# Mutating an antibody Fv against a Bacteroidales ferredoxin

Target, a ferredoxin from Bacteroidales or possibly one domain of it: MFWRKNKYVADIEEDKCVNCGLCVRICPHNALETAVIQGKKMTFINRPENCMGCARCVNICPTGAIKLIDRYC

Starting Fv: VH: EVQLVESGGGLVQPGGSLRLSCAASGFTIGDSDIHWVRQAPGKGLEWVAYIYPDLGVTSYADSVKGRFTISADTSKNTAYLQMNSLRAEDTAVYYCARLDYGYYDDYEYDYWGQGTLVTVSS VL: DIQMTQSPSSLSASVGDRVTITCRASQSIYEYLAWYQQKPGKAPKLLIYSDGKLASGVPSRFSGSGSGTDFTLTISSLQPEDFATYYCQQVYRQPYTFGQGTKVEIK

Modelled complex:
Amino acid sequence: MFWRKNKYVADIEEDKCVNCGLCVRICPHNALETAVIQGKKMTFINRPENCMGCARCVNICPTGAIKLIDRYC
Amino acid sequence: EVQLVESGGGLVQPGGSLRLSCAASGFTIGDSDIHWVRQAPGKGLEWVAYIYPDLGVTSYADSVKGRFTISADTSKNTAYLQMNSLRAEDTAVYYCARLDYGYYDDYEYDYWGQGTLVTVSS
Amino acid sequence: DIQMTQSPSSLSASVGDRVTITCRASQSIYEYLAWYQQKPGKAPKLLIYSDGKLASGVPSRFSGSGSGTDFTLTISSLQPEDFATYYCQQVYRQPYTFGQGTKVEIK
Repeated sequence: MFWRKNKYVADIEEDKCVNCGLCVRICPHNALETAVIQGKKMTFINRPENCMGCARCVNICPTGAIKLIDRYC
Repeated sequence: EVQLVESGGGLVQPGGSLRLSCAASGFTIGDSDIHWVRQAPGKGLEWVAYIYPDLGVTSYADSVKGRFTISADTSKNTAYLQMNSLRAEDTAVYYCARLDYGYYDDYEYDYWGQGTLVTVSS
Repeated sequence: DIQMTQSPSSLSASVGDRVTITCRASQSIYEYLAWYQQKPGKAPKLLIYSDGKLASGVPSRFSGSGSGTDFTLTISSLQPEDFATYYCQQVYRQPYTFGQGTKVEIK
């Protein structure tokens, strides 16, 4: 069981992302996804409502592609 | 009961090497953030390195990059810090710690070992 | 790297005093700051995490506030066991840098 509490949600800077999937694997709330879309790997926040703003994905990202942004802004 | 026990500290000459161990009990290190934090005598805390063993992710402070290597053996539930090319400024008490950086409301996030002293002196 | 600057470096206070320690980050770390207490010869102990939450077993006289770049640890009525060194640590992005510490001494 979890609850929504956070002002912040993860956001991925596409230009810096190498689609390694580490952020997807580390997220305890299944907020992120790597998928192949039109033959290209893409990583994105698929379920922002699941994101608790814990910053684990920010920490694990090898290229610094992930930051926290204001939710709903 | 969660415990972390450091070992392997001692006296070493500049340019020498030591390997520190951090034996964990009461939790599995594979899915934990295991850190090394050091404190020079009379000085503040300095973050050194971390490992997330199940994903093989490591990171190092600039002051130790290229000289120190953090690793883990999940079958022994133990993390290691291999310290090479040691310098006088590496003299410190070295703590291992489980620091999960408590972003969740419901649990405590810090367990520290007792520390092990490394002295680098001619 | 995100630099953490604590103020003051040391202070002297009496039992019962209100004590305020500040920590400033060189860039926004949102609310992702931890405060630790350390007594001589001991490992640090977590006091405050996340957005000002008390760690288990920490007395309510400790409180943390702030977000972005400016953070404050307050001890509302200093007790004899509170004479120690206090550190902030940003826990937003590696490397997880500490402030230089604030020593709280008996007057």

The site on the target included the hydrophobic helix residues Leu22, Ile26, Val58 and Ile60, along with charged Arg56 and polar Asn59. Strands contributed Tyr8, Ile66 and Leu68, and loops supplied Lys7, Pro28, His29 and Gly53 to Ala55.

Binder residues carry H: or L: for the heavy or light chain and are numbered sequentially along each; target residues have no prefix. All structures and outcomes here came from computation, and none was measured in an experiment. Each variant was built on and compared with the baseline, the best design up to that point.

Variant 1 put aspartate in place of H:Pro53 (CDR-H2) and arginine in place of L:Glu31 (CDR-L1). The starting Fv could not be placed reliably on the target, so neither old residue had known contacts. The variant ranked worse and was dropped. Its placement was also uncertain, and the two charge changes could not be judged separately.

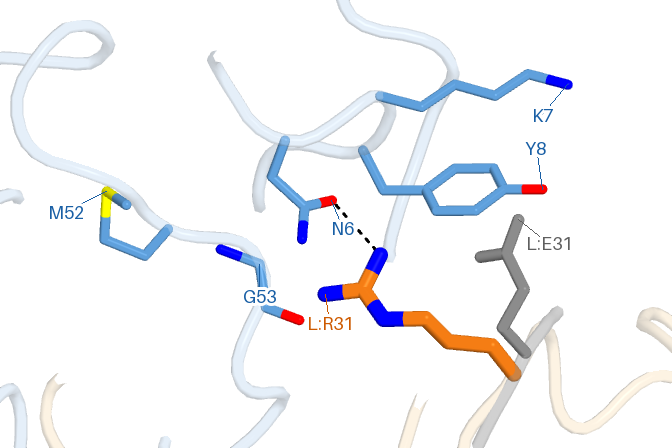
Arginine (orange) in place of L:Glu31 (gray), with target residues including Lys7 and Tyr8 (blue). Throughout, dashed lines are the polar contacts of just the one model drawn; the text goes by what most predictions agree on, which may be fewer bonds.

Variant 2 had lysine in place of H:Tyr52 (CDR-H2) and aspartate in place of L:Tyr32 (CDR-L1), two rings without established partners. Predicted affinity fell. Both mutations traded aromatic surface for charge, but no dependable pose showed whether that was the cause.

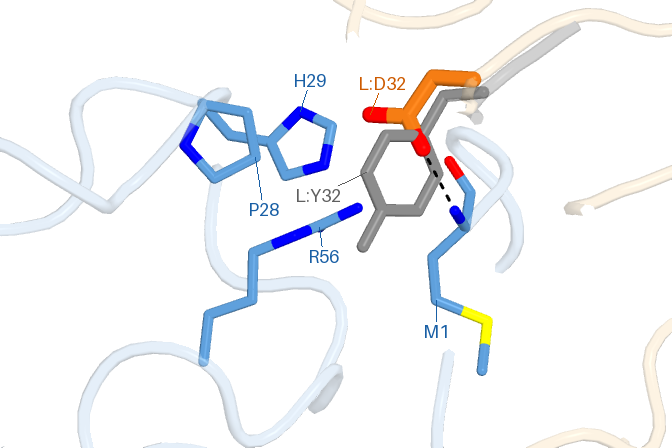
Aspartate in place of L:Tyr32, with the old binder overlaid on the new pose and target Pro28, His29 and Arg56.

Variant 3 carried asparagine in place of L:Asp51 (CDR-L2), whose contacts were unknown. This removed a charge while preserving shape, and the modelled interaction got weaker. The binding mode remained unresolved, leaving the loss unexplained.

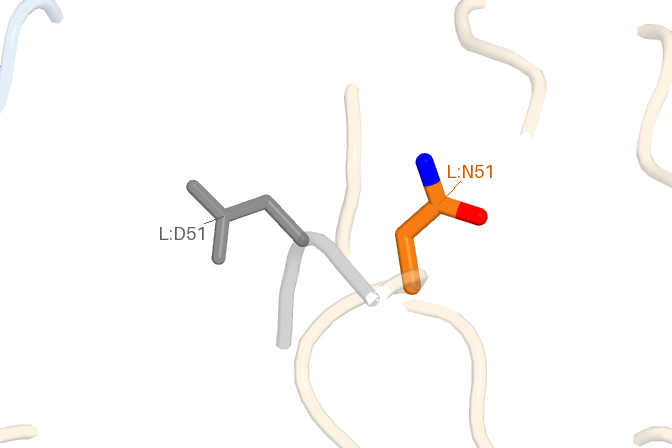
Asparagine in place of L:Asp51, with the old binder overlaid on the new pose and no target residue nearby.

Variant 4 introduced tyrosine in place of H:Asp54, a CDR-H2 residue with no assignable partner. It ranked worse. Tyrosine is common in antibody interfaces, but adding one here produced no credible pose to interpret.

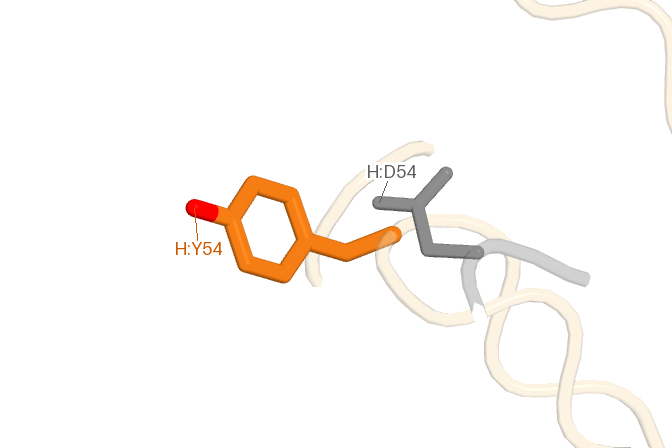
Tyrosine in place of H:Asp54, with no target residue close enough to draw.

Variant 5 combined serine in place of L:Glu31 with tryptophan in place of L:Tyr96 (CDR-L3). What the old residues touched was uncertain. The pair lowered predicted affinity, and without trustworthy contacts or separate tests on this baseline, neither mutation could be blamed.

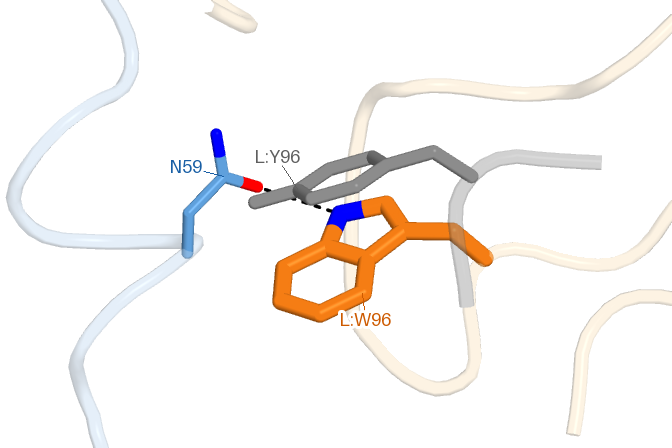
Tryptophan in place of L:Tyr96, with target Asn59.

Variant 6 placed arginine in place of H:Tyr104 (CDR-H3), another ring of undetermined role. The modelled interaction weakened. A flexible, positive side chain had replaced a flat, neutral one, but the docking was too doubtful to suggest a mechanism.

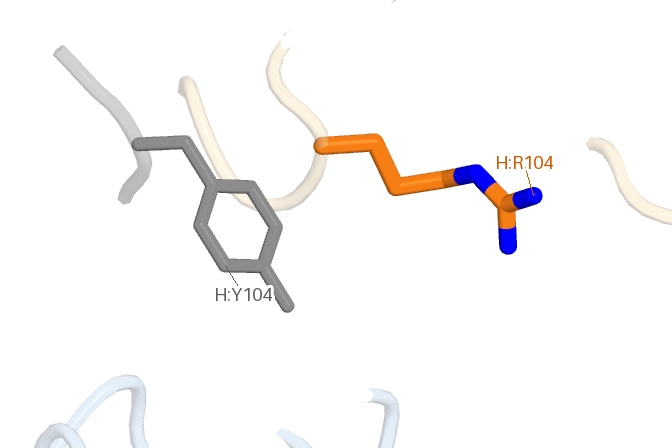
Arginine in place of H:Tyr104, with the old binder overlaid on the new pose and no target residue in range.

Variant 7 used serine in place of H:Asp105 (CDR-H3), which likewise had no defined contacts. It ranked worse, again with no settled pose to explain why. The starting Fv remained the baseline.

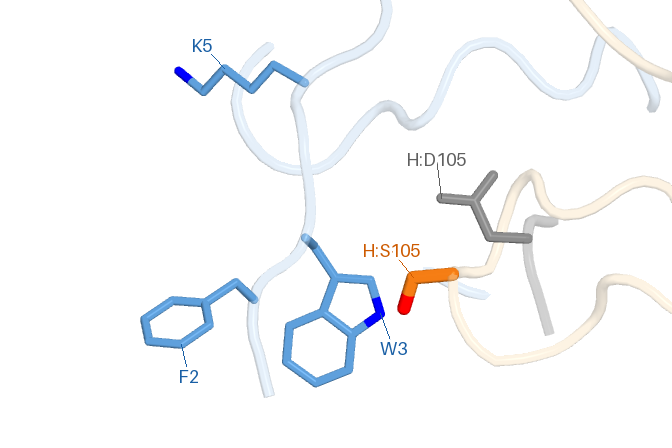
Serine in place of H:Asp105, with target Phe2, Trp3 and Lys5.

Variant 8 paired glutamine in place of L:Tyr32 with phenylalanine in place of L:Gln94 (CDR-L3). Neither old residue had known partners. Predicted affinity rose, and both mutations entered the baseline. The pose was now interpretable: L:Gln32 hydrogen-bonded to the Gly53 backbone and lay against Cys54 and Ala55, while L:Phe94 rested on Asn59 and hydrogen-bonded to it through its own backbone. The pair may have helped seat the light chain, though their individual contributions were not isolated.

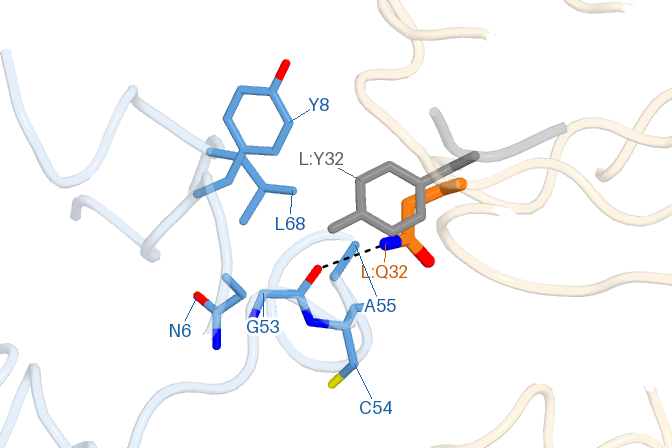
Glutamine in place of L:Tyr32, with target residues including Gly53, Cys54 and Ala55.

Variant 9 put threonine in place of L:Gln32, which had bonded to Gly53 and touched Cys54 and Ala55. The ranking was essentially unchanged, and glutamine stayed. The shorter threonine only grazed those residues, suggesting that the glutamine's hydrogen bond was dispensable.

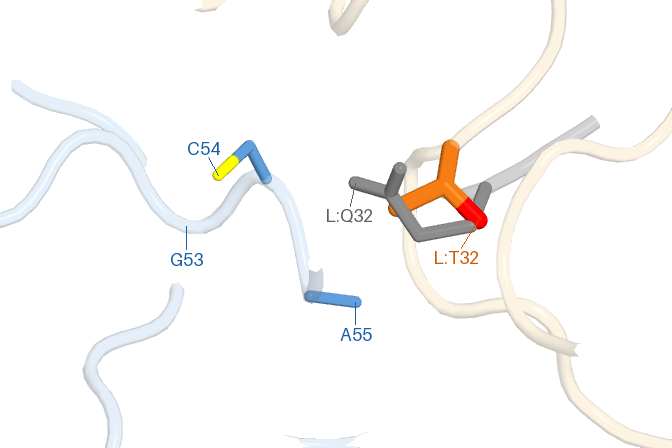
Threonine in place of L:Gln32, with target Gly53, Cys54 and Ala55.

Variant 10 had phenylalanine in place of L:Tyr30 (CDR-L1), which had leaned on Tyr8 and Leu68 and hydrogen-bonded to the Leu68 backbone. The modelled interaction got stronger, making this the baseline. Phenylalanine kept the packing without that bond. Nearby, L:Glu31 gained a salt bridge to Lys7, while L:Ser67 lost a hydrogen bond to Tyr8. The ring was probably what this hydrophobic patch needed, and removing the hydroxyl may have let the loop settle more favorably.

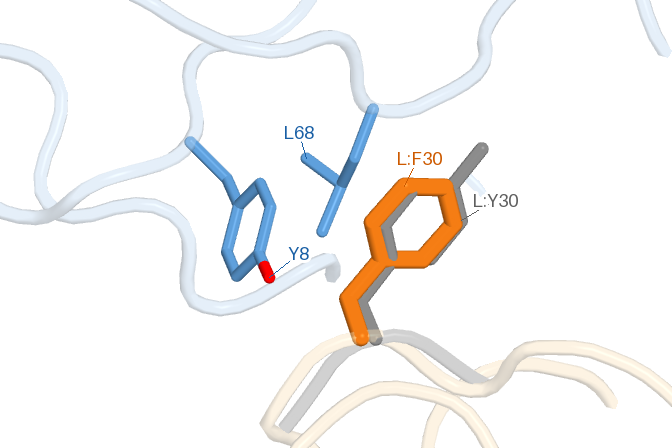
Phenylalanine in place of L:Tyr30, with target Tyr8 and Leu68.

Variant 11 carried histidine in place of L:Arg93 (CDR-L3), which had brushed Val58, Asn59 and Ile66. It ranked worse and was discarded. Histidine kept faint contact with Val58 and Asn59 but missed Ile66. Arginine's reach may have mattered, although such light contacts offered thin evidence.

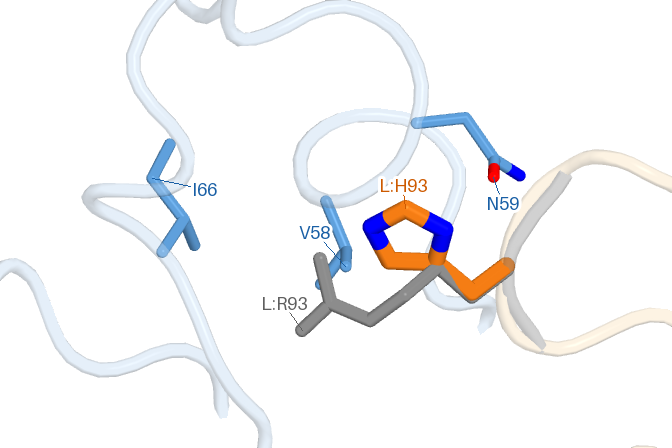
Histidine in place of L:Arg93, with target Val58, Asn59 and Ile66.

Variant 12 introduced glutamine in place of H:Tyr103 (CDR-H3), which had packed against Cys54 and Arg56 while its backbone hydrogen-bonded to His29. Predicted affinity fell, so tyrosine stayed. Glutamine retained these contacts and even added a hydrogen bond to Arg56. A broad, rigid ring plausibly offered more than a flexible polar group, which must shed water to form such a bond.

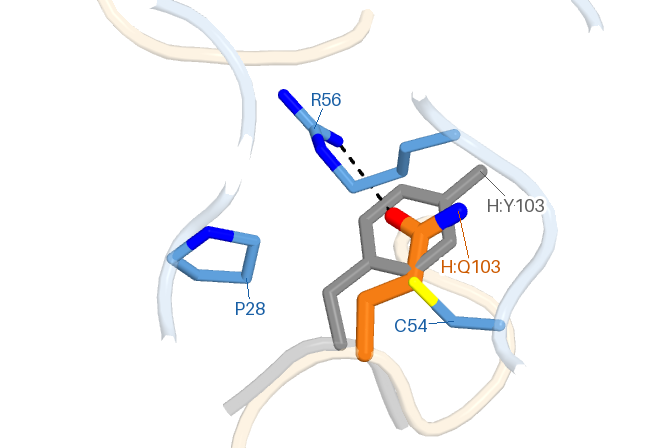
Glutamine in place of H:Tyr103, with target Pro28, Cys54 and Arg56.

Variant 13 used glutamate in place of H:Leu55 (CDR-H2), which had nestled against Leu22, Arg25 and Ile26. It ranked far worse and was dropped. The Fv no longer had a reliable pose. Despite the positive Arg25, this patch probably acted as a hydrophobic surface where burying a carboxylate was costly.

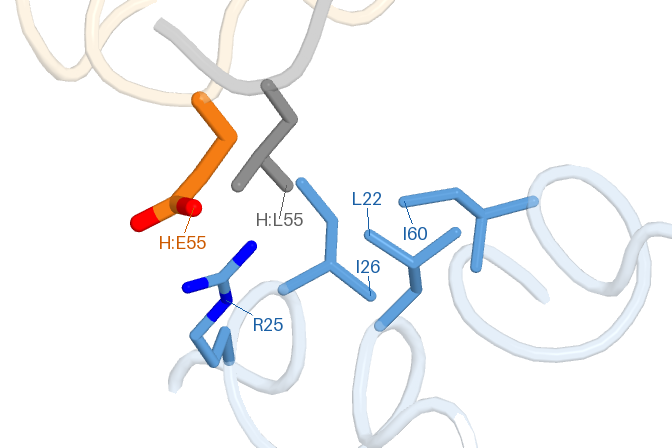
Glutamate in place of H:Leu55, with target Leu22, Arg25, Ile26 and Ile60.

Variant 14 put valine in place of H:Asp105, which had only skimmed His29 and Met52. The modelled interaction got weaker, and the baseline held. Valine made no persistent target contact. Serine had also lost here, so aspartate might support the loop's shape or charge balance, but its contacts did not explain the preference.

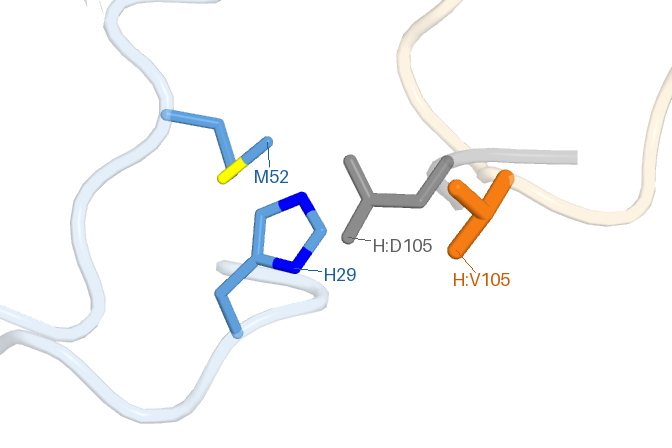
Valine in place of H:Asp105, with target His29 and Met52.

Variant 15 had threonine in place of H:Asp33 (CDR-H1), the salt-bridge partner of Arg56. Predicted affinity fell sharply, and aspartate was retained. Threonine found no lasting partner, and the backbone bond from H:Tyr103 to His29 also vanished. The charge pair likely anchored the heavy chain and helped position CDR-H3.

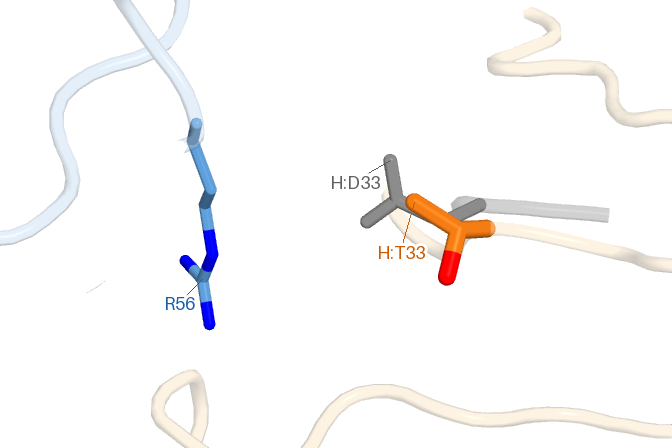
Threonine in place of H:Asp33, with target Arg56.

Variant 16 carried tryptophan in place of L:Tyr96, which had touched and hydrogen-bonded to Asn59. It ranked far better and became the baseline. Tryptophan kept a hydrogen bond to Asn59, and the backbones of L:Val91 and L:Arg93 now bonded to that residue too. L:Arg93 also settled against Val58, while H:Leu55 lost its packing with Leu22. The larger ring may have shaped CDR-L3 around Asn59. The same mutation had been part of the loss in variant 5, so either the accompanying serine or the earlier background presumably made the difference.

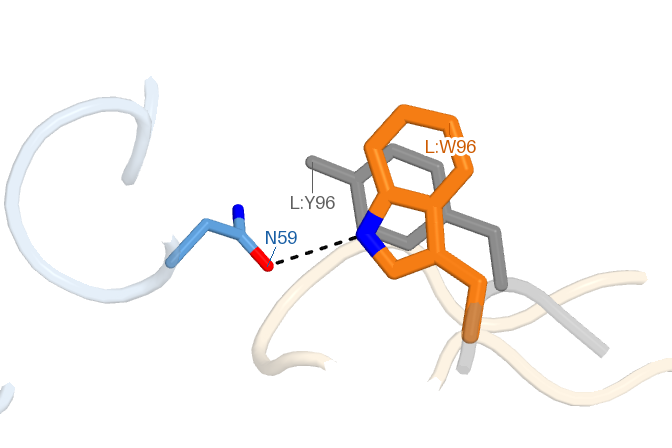
Tryptophan in place of L:Tyr96, with target Asn59.

Variant 17 introduced serine in place of H:Tyr101 (CDR-H3), which had no consistent contact with the target. Predicted affinity stayed about level, and the mutation was not kept. Serine did not engage the target either, which probably explained the tolerance. Elsewhere, H:Leu55 regained Leu22 and L:Glu31 lost its salt bridge to Lys7.

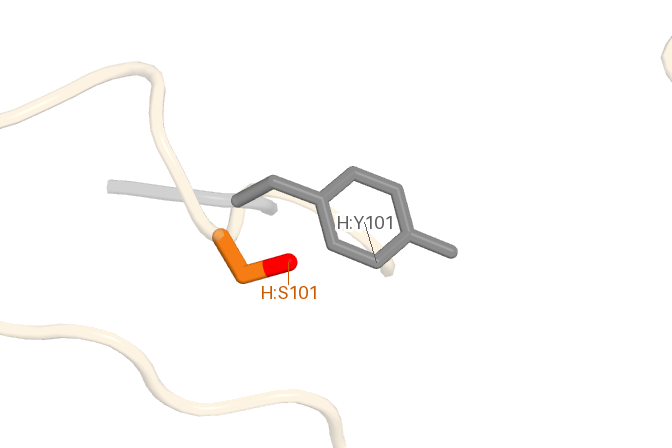
Serine in place of H:Tyr101, with no target residue near enough to show.

The best design was variant 16, which ranked far better than the start and had a confidently predicted interface. It carried phenylalanine in place of L:Tyr30, glutamine in place of L:Tyr32, phenylalanine in place of L:Gln94 and tryptophan in place of L:Tyr96.

Final Fv: VH: EVQLVESGGGLVQPGGSLRLSCAASGFTIGDSDIHWVRQAPGKGLEWVAYIYPDLGVTSYADSVKGRFTISADTSKNTAYLQMNSLRAEDTAVYYCARLDYGYYDDYEYDYWGQGTLVTVSS VL: DIQMTQSPSSLSASVGDRVTITCRASQSIFEQLAWYQQKPGKAPKLLIYSDGKLASGVPSRFSGSGSGTDFTLTISSLQPEDFATYYCQQVYRFPWTFGQGTKVEIK

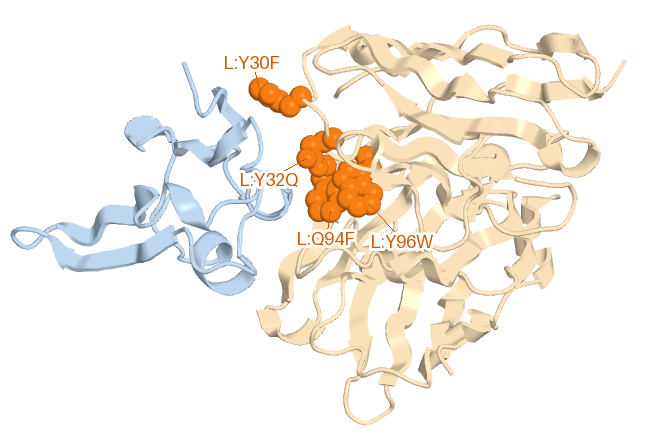
The final complex, with the target pale blue, the binder pale orange and the mutated side chains as orange spheres.

On the light chain, the predictions favored a CDR-L3 that surrounded Asn59 with hydrogen bonds, from L:Trp96 and the backbone of L:Val91 through L:Phe94. They preferred arginine to histidine at L:93, and a ring without a hydroxyl at L:30 against Tyr8 and Leu68. Glutamine and threonine served about equally at L:32.

On the heavy chain, they favored an acidic H:Asp33 opposite Arg56, an aromatic H:Tyr103 against Cys54 and Arg56, and a hydrophobic H:Leu55 against Arg25 and Ile26. H:Tyr50, H:Tyr52 and H:Val57 extended that cover over the Leu22, Ile26 and Ile60 patch, while H:Tyr104 engaged Pro28 and Arg56. The predictions argued most strongly against putting an acid on the hydrophobic patch or breaking the Arg56 salt bridge. They also disfavored trading the H:Tyr103 ring for an extra hydrogen bond, and replacing H:Asp105 with serine or valine, slight though its contacts were.